# A nanobody interface on a Nocardia deazaflavin-dependent oxidoreductase

A loop tyrosine stands out at this site, offering a binder its ring, hydroxyl and backbone beside a largely nonpolar surface of strands, helices and proline-rich loops. The target is a nitroreductase family deazaflavin-dependent oxidoreductase from Nocardia, and the binder is a nanobody. All structures and outcomes here come from computed predictions, not from measurements.

Target sequence: MEPGGRGPTARAPRVAGRAPGLAVVVHRGRSSGRRYRTPVTVFARDGVYRVALTYGREVDWLKNILAAGEFELEINGRTETVRAPVVRHDPKASWAPPGVRQALSALGAEFYVEAPRA

Starting nanobody: QVQLQESGGGLVQSGGSLRLSCAASRNASFILYLGWYRQAPGNQRELVASIFDFRRIKYVDSVKGRFTISRDIAENTVYLQMNSLNPEDTAVYYCKGLVVNDYGASDYWGKGTQVTVSS

The two are predicted to dock like this:
Amino acid sequence: MEPGGRGPTARAPRVAGRAPGLAVVVHRGRSSGRRYRTPVTVFARDGVYRVALTYGREVDWLKNILAAGEFELEINGRTETVRAPVVRHDPKASWAPPGVRQALSALGAEFYVEAPRA
Amino acid sequence: QVQLQESGGGLVQSGGSLRLSCAASRNASFILYLGWYRQAPGNQRELVASIFDFRRIKYVDSVKGRFTISRDIAENTVYLQMNSLNPEDTAVYYCKGLVVNDYGASDYWGKGTQVTVSS
Repeated sequence: MEPGGRGPTARAPRVAGRAPGLAVVVHRGRSSGRRYRTPVTVFARDGVYRVALTYGREVDWLKNILAAGEFELEINGRTETVRAPVVRHDPKASWAPPGVRQALSALGAEFYVEAPRA
Repeated sequence: QVQLQESGGGLVQSGGSLRLSCAASRNASFILYLGWYRQAPGNQRELVASIFDFRRIKYVDSVKGRFTISRDIAENTVYLQMNSLNPEDTAVYYCKGLVVNDYGASDYWGKGTQVTVSS
């Protein structure tokens, strides 16, 4: 057991203070205007939300939030308005925690969407 | 410490059904990927079905249409519904999960659950 605050056990430093978790992206169709709800895994770190684009960039939920410039995120029992989503390219998935990088690389998931937390 | 625990194995007649479960021992952990594997005596352990995130599902050909992998997010549990079982499905079934916490992600194996299908 490593002494307080610095070890890899109960006192280990947190990766950006939050593990990834379940969230729901609420988005509106570009033509229909209808609301849709898409479950995603969100990584919250350094004041930023990130979602890997494991099915690429041609998915409707992503196109909808990019067109709107904002979306609602249902996370931890609350709803937060998130603004300014931006797609980033990272072929090595270096943004992701260790272990997750390998999984994303194996899937060929080189892109993610990023937005500041409120 | 994170542990994965399988359950739901047992003895069933050919044509029958079983549902396997794999659960993590700590509620602060998040299973990002889970694969179900099986190993019959004298064989290598083989992937049967896997799920990444909520949507990337794969099955090996021999179980397609008979097995369904699914996920209960609220219970942090992954299931394998096995229908139309035949004796060739007899094996020890293991779950292997990529479990993510504040530190990063690591793979964990369960201890296995026996599935026996009688003719």

Numbering is sequential along each chain, not by an antibody scheme. Edited residues belong to the nanobody and their contact partners to the target. Each variant is built from, and compared with, the best design so far.

## CDR2 and the target's Tyr55

The first variant changes arginine 55 to leucine and lysine 58 to asparagine. Arg55 hydrogen-bonds to the Pro39 backbone, lies against Tyr55 and bonds to it through the main chain; Lys58 has no stable partner. Predicted binding is improved, and both edits are kept. Leu55 preserves the Tyr55 contacts but loses Pro39, suggesting that bond is dispensable, while Asn58 remains unengaged. The contacts do not explain the gain.

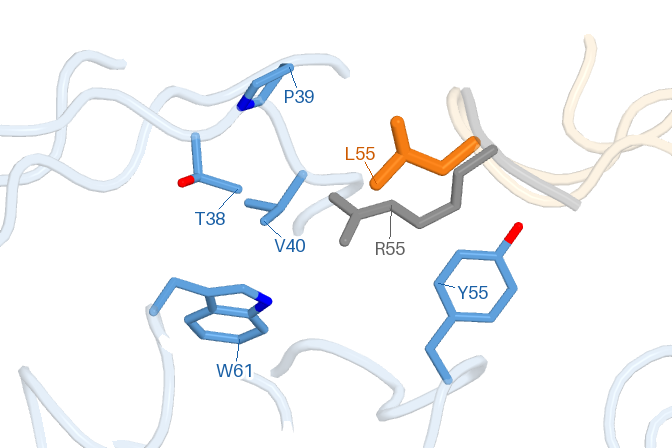
Arginine 55 to leucine near target Pro39 and Tyr55, with the old side chain gray, the new one orange and target residues blue. Dashes in these pictures mark polar contacts in a single prediction; the text follows the consensus of the predictions, so the two can differ.

Next come leucine 32 to isoleucine, phenylalanine 52 to leucine and tyrosine 103 to lysine. Leu32 touches target Val100, Phe52 covers Thr54, Leu104 and Leu107, and Tyr103 grazes Arg18 and Pro98. The variant is far less likely to bind, by the model, which cannot place it reliably. Losing the ring over the helix leucines may matter, though no edit is isolated.

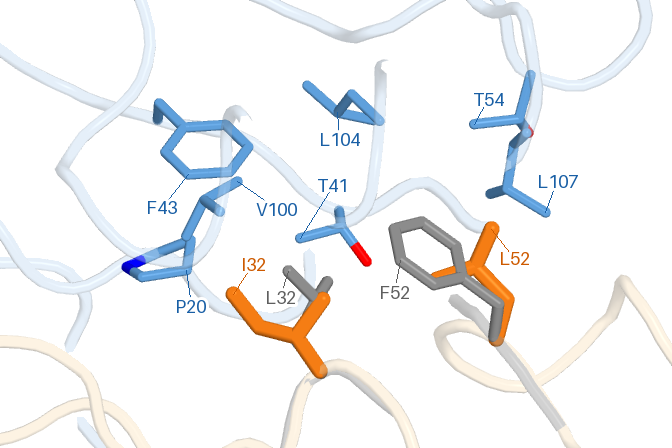
Phenylalanine 52 to leucine and leucine 32 to isoleucine, overlaid on the earlier pose near target Val100, Leu104 and Leu107.

Another variant combines leucine 55 to aspartate, glycine 104 to arginine and alanine 105 to glycine. Leu55 contacts Tyr55, Gly104 skims Pro97 and Pro98, and Ala105 touches Gly99 and forms a backbone hydrogen bond with Pro98. The set is computed to be favorable and is carried forward. Asp55 adds a hydrogen bond to Tyr55, Arg104 stays peripheral, and Gly105 retains only the Pro98 bond. The pose shifts, bringing nanobody Tyr103 against Arg45, so the gain may have several sources.

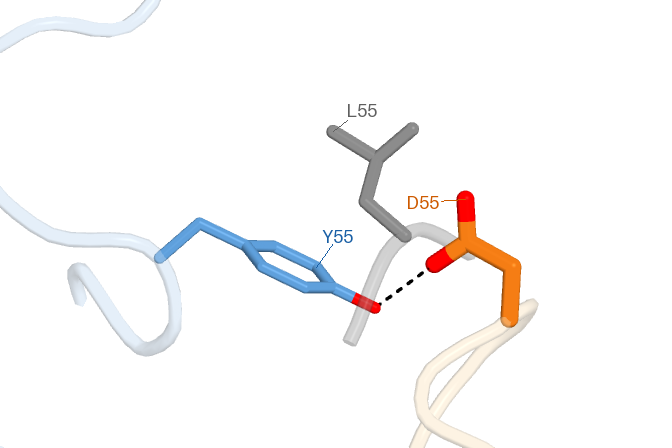
Leucine 55 to aspartate beside target Tyr55.

## CDR3 and CDR2 along the strands and loops

A single edit takes valine 100 to tryptophan, replacing a residue in light contact with target Phe43 and Val100. This is expected to hurt badly. The indole reaches Ala19, Pro20 and Val100, but the pose shifts and nanobody Tyr103 loses Arg45 and its hydrogen bond to the Trp95 backbone. The ring probably fits only by displacing better interactions.

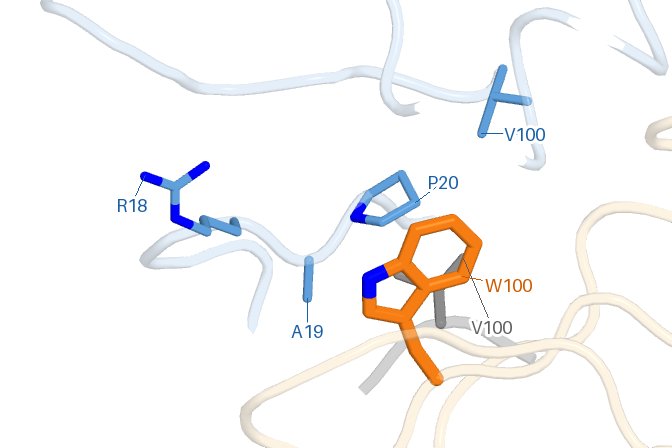
Valine 100 to tryptophan near target Ala19, Pro20 and Val100, with the old binder overlaid on the new pose.

Aspartate 55 to glutamine replaces the residue that rests on Tyr55 and bonds to it through side chain and backbone. Predicted binding is essentially unchanged, and aspartate stays. Gln55 keeps only the backbone bond, implying that aspartate's side-chain bond contributes little by itself.

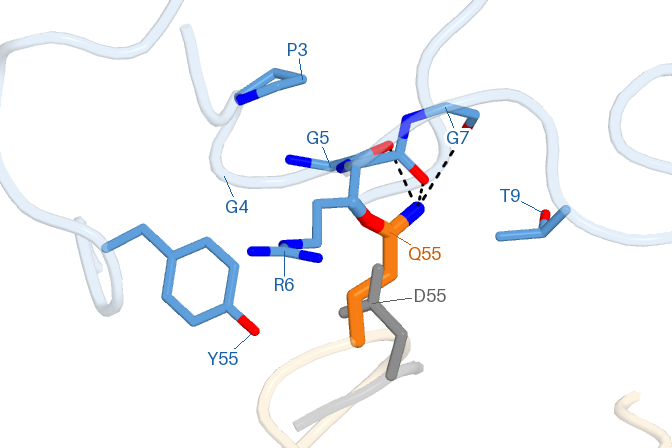
Aspartate 55 to glutamine near target Tyr55 and the N-terminal segment.

The next variant carries aspartate 53 to glutamate, arginine 56 to tyrosine, leucine 98 to phenylalanine and glycine 105 to aspartate. Asp53 bonds to Thr41; Arg56 bonds to Thr54 and Tyr55 and lies along Tyr55 and Leu107. Leu98 brushes Gly99, Val100 and Ala103, and Gly105 holds Pro98. Predicted binding is sharply reduced. In a different pose, Glu53 bonds to Thr41 and Thr54 and Phe98 meets Pro39, but Tyr56 only skims Pro13 and Pro20, and Asp105 lacks a partner. The new contacts apparently cannot replace those lost.

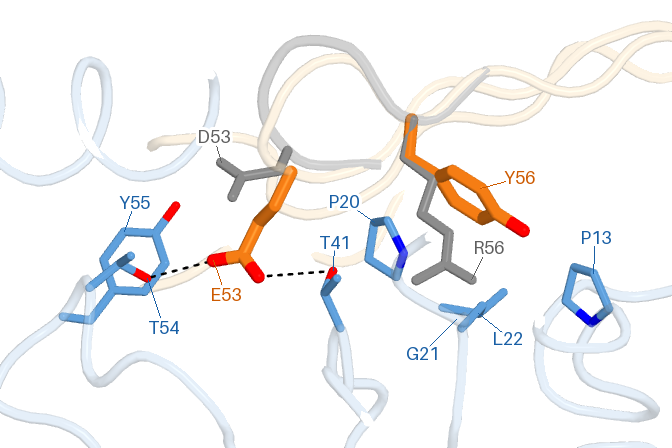
Arginine 56 to tyrosine and aspartate 53 to glutamate near target Pro20, Thr41 and Tyr55, with the old binder overlaid on the new pose.

Aspartate 55 to glutamate is paired with leucine 98 to glycine and arginine 104 to tyrosine. Asp55 engages Tyr55, while Leu98 and Arg104 lightly touch the region from Pro97 to Ala103. The combination is computed to be strongly unfavorable, with no dependable placement. Since the similarly sized glutamine is tolerated at 55, glycine's loosening of CDR3 is one plausible cause.

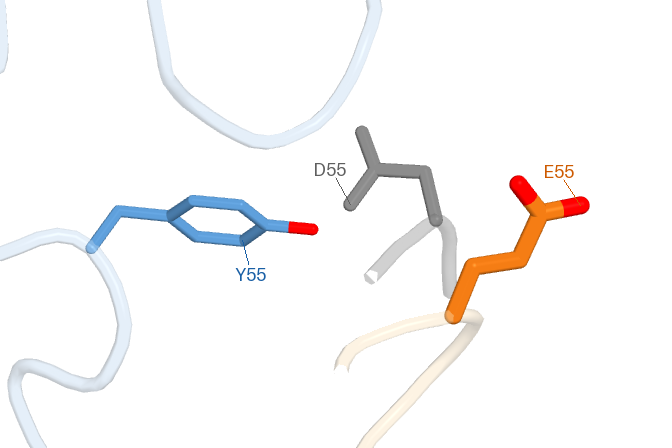
Aspartate 55 to glutamate beside target Tyr55.

Valine 100 to isoleucine revisits the light contact with target Phe43 and Val100. The variant is about as likely to bind, by the model, so valine remains. Ile100 sits more firmly against target Val100, suggesting room for an extra methyl group but no reward for it.

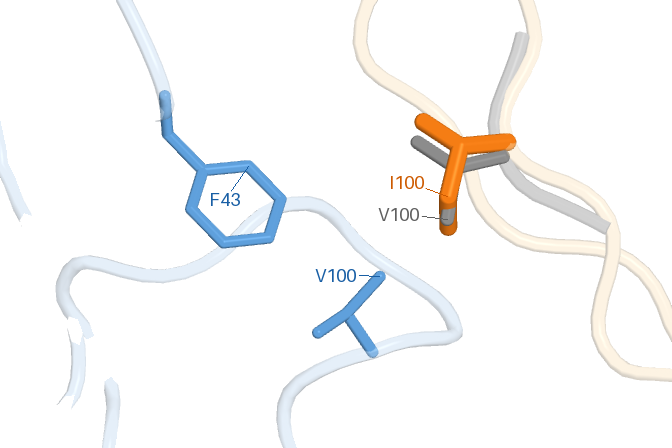
Valine 100 to isoleucine near target Phe43 and Val100.

## CDR1 and the neighboring contacts

Leucine 32 to lysine accompanies tyrosine 103 to methionine. Leu32 rests on Thr41 and Val100; Tyr103 lies against Arg45, Ala96 and Pro97 and bonds to the Trp95 backbone. Predicted binding falls steeply, and the model settles on no convincing complex. Either a charge on a nonpolar patch or the missing phenol could be responsible.

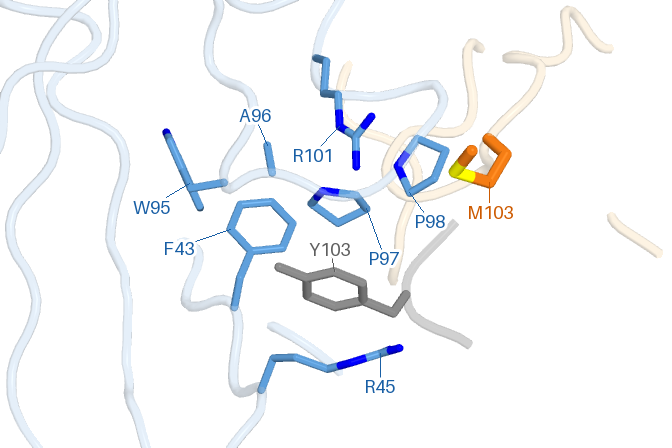
Tyrosine 103 to methionine, overlaid on the earlier pose near target Arg45, Trp95 and Pro97.

Serine 29 to leucine alters a residue with no lasting target contact. The edit is expected to help and joins the best design so far. Leu29 only grazes Pro20; a little nonpolar burial may contribute, but so slight a contact hardly explains the result.

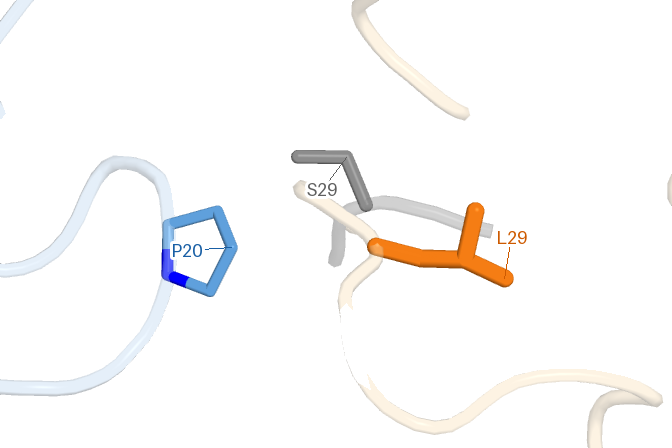
Serine 29 to leucine beside target Pro20.

Arginine 56 to leucine, arginine 104 to leucine and glycine 105 to leucine come together. Arg56 bonds to the Thr54 backbone and contacts Tyr55 and Leu107, Arg104 skims Pro97 and Pro98, and Gly105 bonds to Pro98. This variant is much less likely to bind, by the model, and docks differently. Leu56 keeps its neighbors without the hydrogen bond, while Leu104 and Leu105 move toward Ala19. Added nonpolar surface seems a poor substitute for the lost bonds.

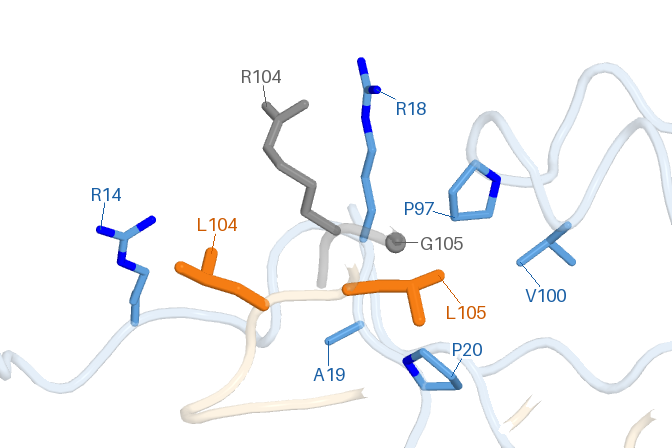
Glycine 105 to leucine and arginine 104 to leucine near target Ala19, Pro20 and Pro97, with the old binder overlaid on the new pose.

Phenylalanine 52 to asparagine and leucine 98 to valine replace a ring on Leu104 and Leu107 and a light contact with Gly99, Val100 and Ala103. The pair is computed to be highly unfavorable, leaving the pose uncertain. A small amide probably suits the helix leucines poorly, although Val98 may contribute.

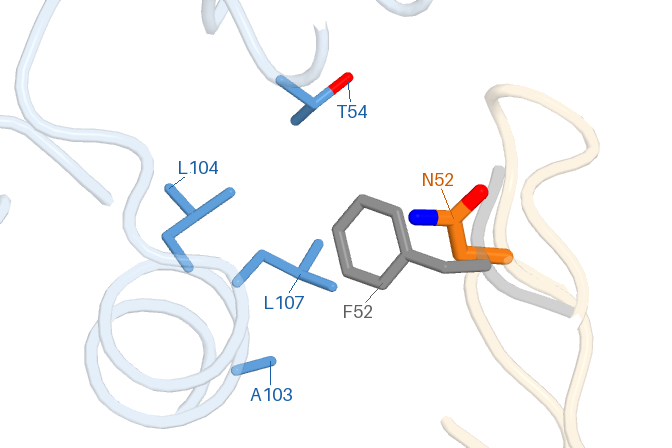
Phenylalanine 52 to asparagine, overlaid on the earlier pose near target Ala103, Leu104 and Leu107.

Within CDR1, a variant makes phenylalanine 30 to isoleucine and leucine 32 to threonine. Phe30 spans Pro20, Gly21, Thr41 and Phe43, and Leu32 meets Phe43 and Val100. Predicted binding is greatly reduced. Ile30 loses steady contact, Thr32 only brushes the surface, and the shifted pose breaks the Pro98 bond of nanobody Gly105. The smaller side chains likely leave this patch underfilled.

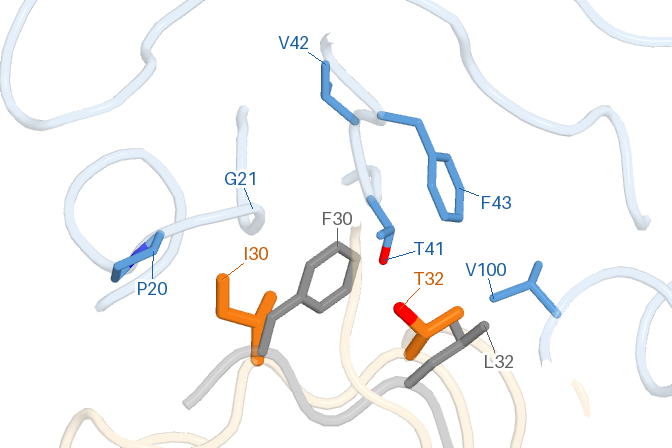
Phenylalanine 30 to isoleucine and leucine 32 to threonine near target Pro20, Thr41, Phe43 and Val100.

## The proline-rich loop and central nonpolar patch

Aspartate 55 to proline, valine 100 to leucine, tyrosine 103 to phenylalanine and glycine 105 to serine are combined. Asp55, Tyr103 and Gly105 bond to Tyr55, Trp95 and Pro98, respectively; nanobody Val100 grazes target Phe43, Pro97 and Val100. The edits are expected to hurt severely, and no trustworthy pose emerges. Proline lacks a backbone NH and phenylalanine a hydroxyl, so lost hydrogen bonds are a possible cause.

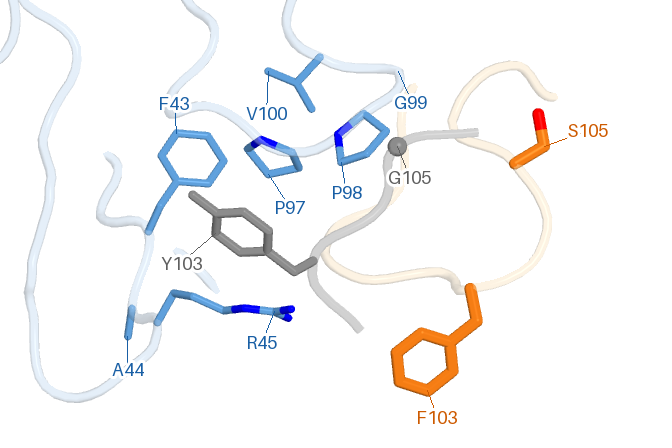
Tyrosine 103 to phenylalanine and glycine 105 to serine, overlaid on the earlier pose near target Arg45, Pro97 and Pro98.

Another set comprises leucine 29 to serine, leucine 32 to phenylalanine, phenylalanine 54 to isoleucine and aspartate 107 to tyrosine. Leu29 grazes Pro20, Leu32 meets Phe43 and Val100, Phe54 covers Leu22, Pro39 and Val40, and Asp107 has no stable partner. The variant is more likely to bind, by the model, and all its edits are adopted. Phe32 additionally reaches Thr41 and Leu104, Ile54 gives up Leu22, and nanobody Asp53 gains a bond to Thr54. Ser29 and Tyr107 touch only lightly. Fuller packing between strand and helix is an attractive explanation, though unproven.

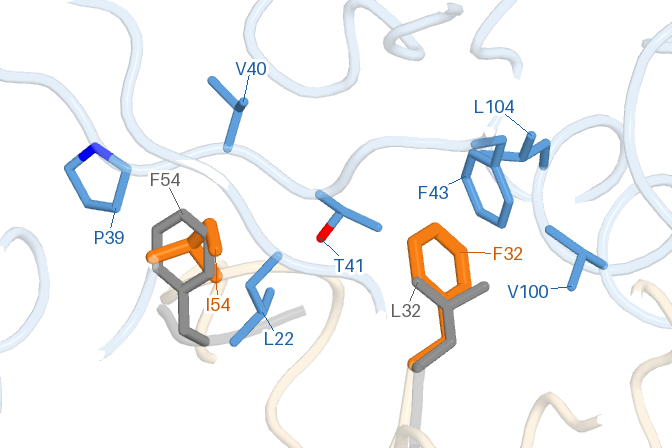
Phenylalanine 54 to isoleucine and leucine 32 to phenylalanine near target Pro39, Val40, Phe43 and Leu104.

Aspartate 55 to arginine joins leucine 98 to alanine and tyrosine 103 to glutamine. Asp55 bonds to Tyr55, Leu98 rests on Gly99, and Tyr103 engages Arg45 and Trp95 through Pro97. Predicted binding is far lower. Arg55 loses the Tyr55 bonds, Ala98 keeps Gly99, Gln103 bonds to the Ala44 backbone instead, and the Pro98 bond passes from nanobody Gly105 to Ser106. Arginine bonds to Tyr55 in the starting design, so the altered CDR3 may be the larger problem.

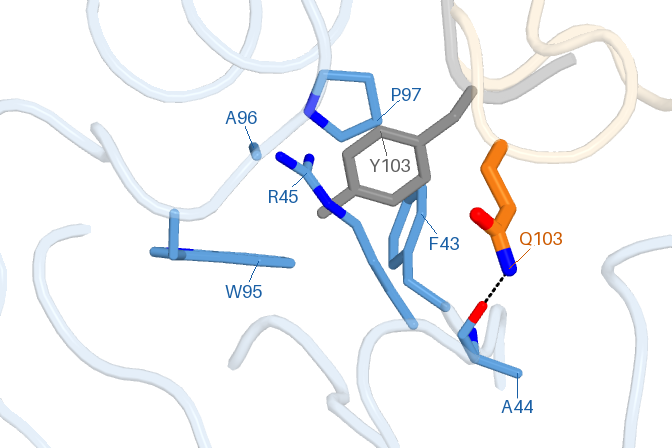
Tyrosine 103 to glutamine near target Ala44, Arg45 and Trp95.

A further variant introduces phenylalanine 30 to leucine, aspartate 55 to glycine, leucine 98 to phenylalanine and tyrosine 103 to methionine. Phe30 covers Pro20 through Leu22 and Thr41, Asp55 bonds to Tyr55, Leu98 touches Gly99, and Tyr103 sits between Arg45 and Trp95 through Pro97. These edits are computed to be very unfavorable, with no credible pose. Removing both rings may cost too much packing, but the effects cannot be separated.

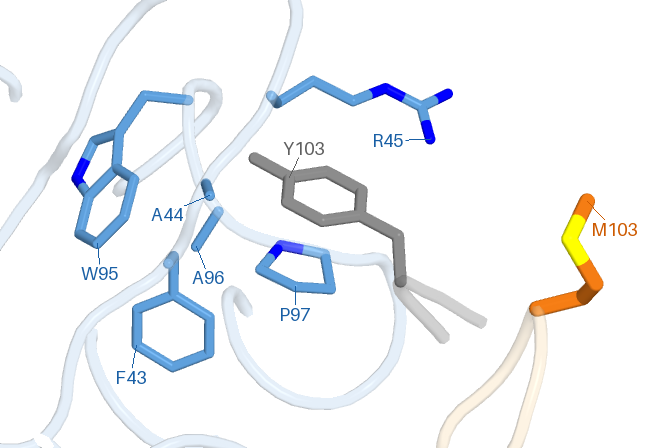
Tyrosine 103 to methionine, overlaid on the earlier pose near target Arg45, Trp95 and Ala96.

## What the site favors

The best design overall differs from the start by Phe32, Ile54, Asp55, Asn58, Arg104, Gly105 and Tyr107. It is far more likely to bind, by the model, and its interface is confidently predicted.

Final nanobody: QVQLQESGGGLVQSGGSLRLSCAASRNASFIFYLGWYRQAPGNQRELVASIFDIDRINYVDSVKGRFTISRDIAENTVYLQMNSLNPEDTAVYYCKGLVVNDYRGSYYWGKGTQVTVSS

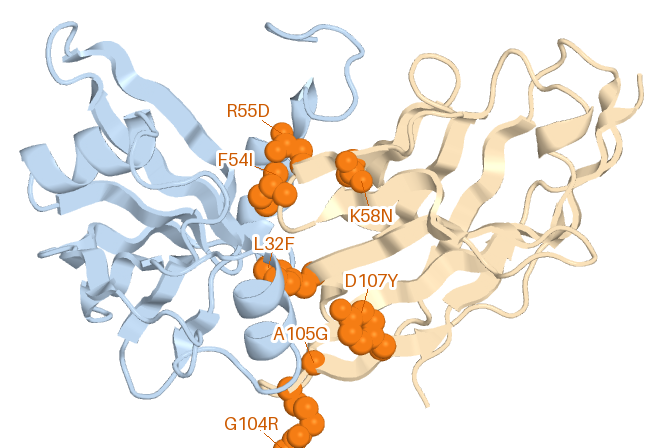
The final complex, with the target pale blue, the nanobody pale orange and side chains that differ from the start as orange spheres.

The predictions favor aromatic cover of the target's nonpolar surface: nanobody Phe30 near Pro20 and Thr41, Phe32 between Phe43 and the helix, and Phe52 over Leu104 and Leu107. Isoleucine suffices at 54 against Pro39 and Val40.

Hydrogen bonds border this core. Nanobody Asp53 meets Thr41 and Thr54, Arg56 holds the Thr54 backbone, and position 55 bonds to Tyr55 through its main chain while accepting several side chains. In CDR3, the model favors Tyr103 between Arg45 and the Trp95 backbone, and a small residue at 105 bonding to Pro98.

The predictions argue against tryptophan at nanobody position 100, where valine or isoleucine fits. They also discourage shrinking the aromatic residues at 30, 52 and 103, making 32 polar, and replacing Arg56 or Leu98, although that advice rests on combined edits.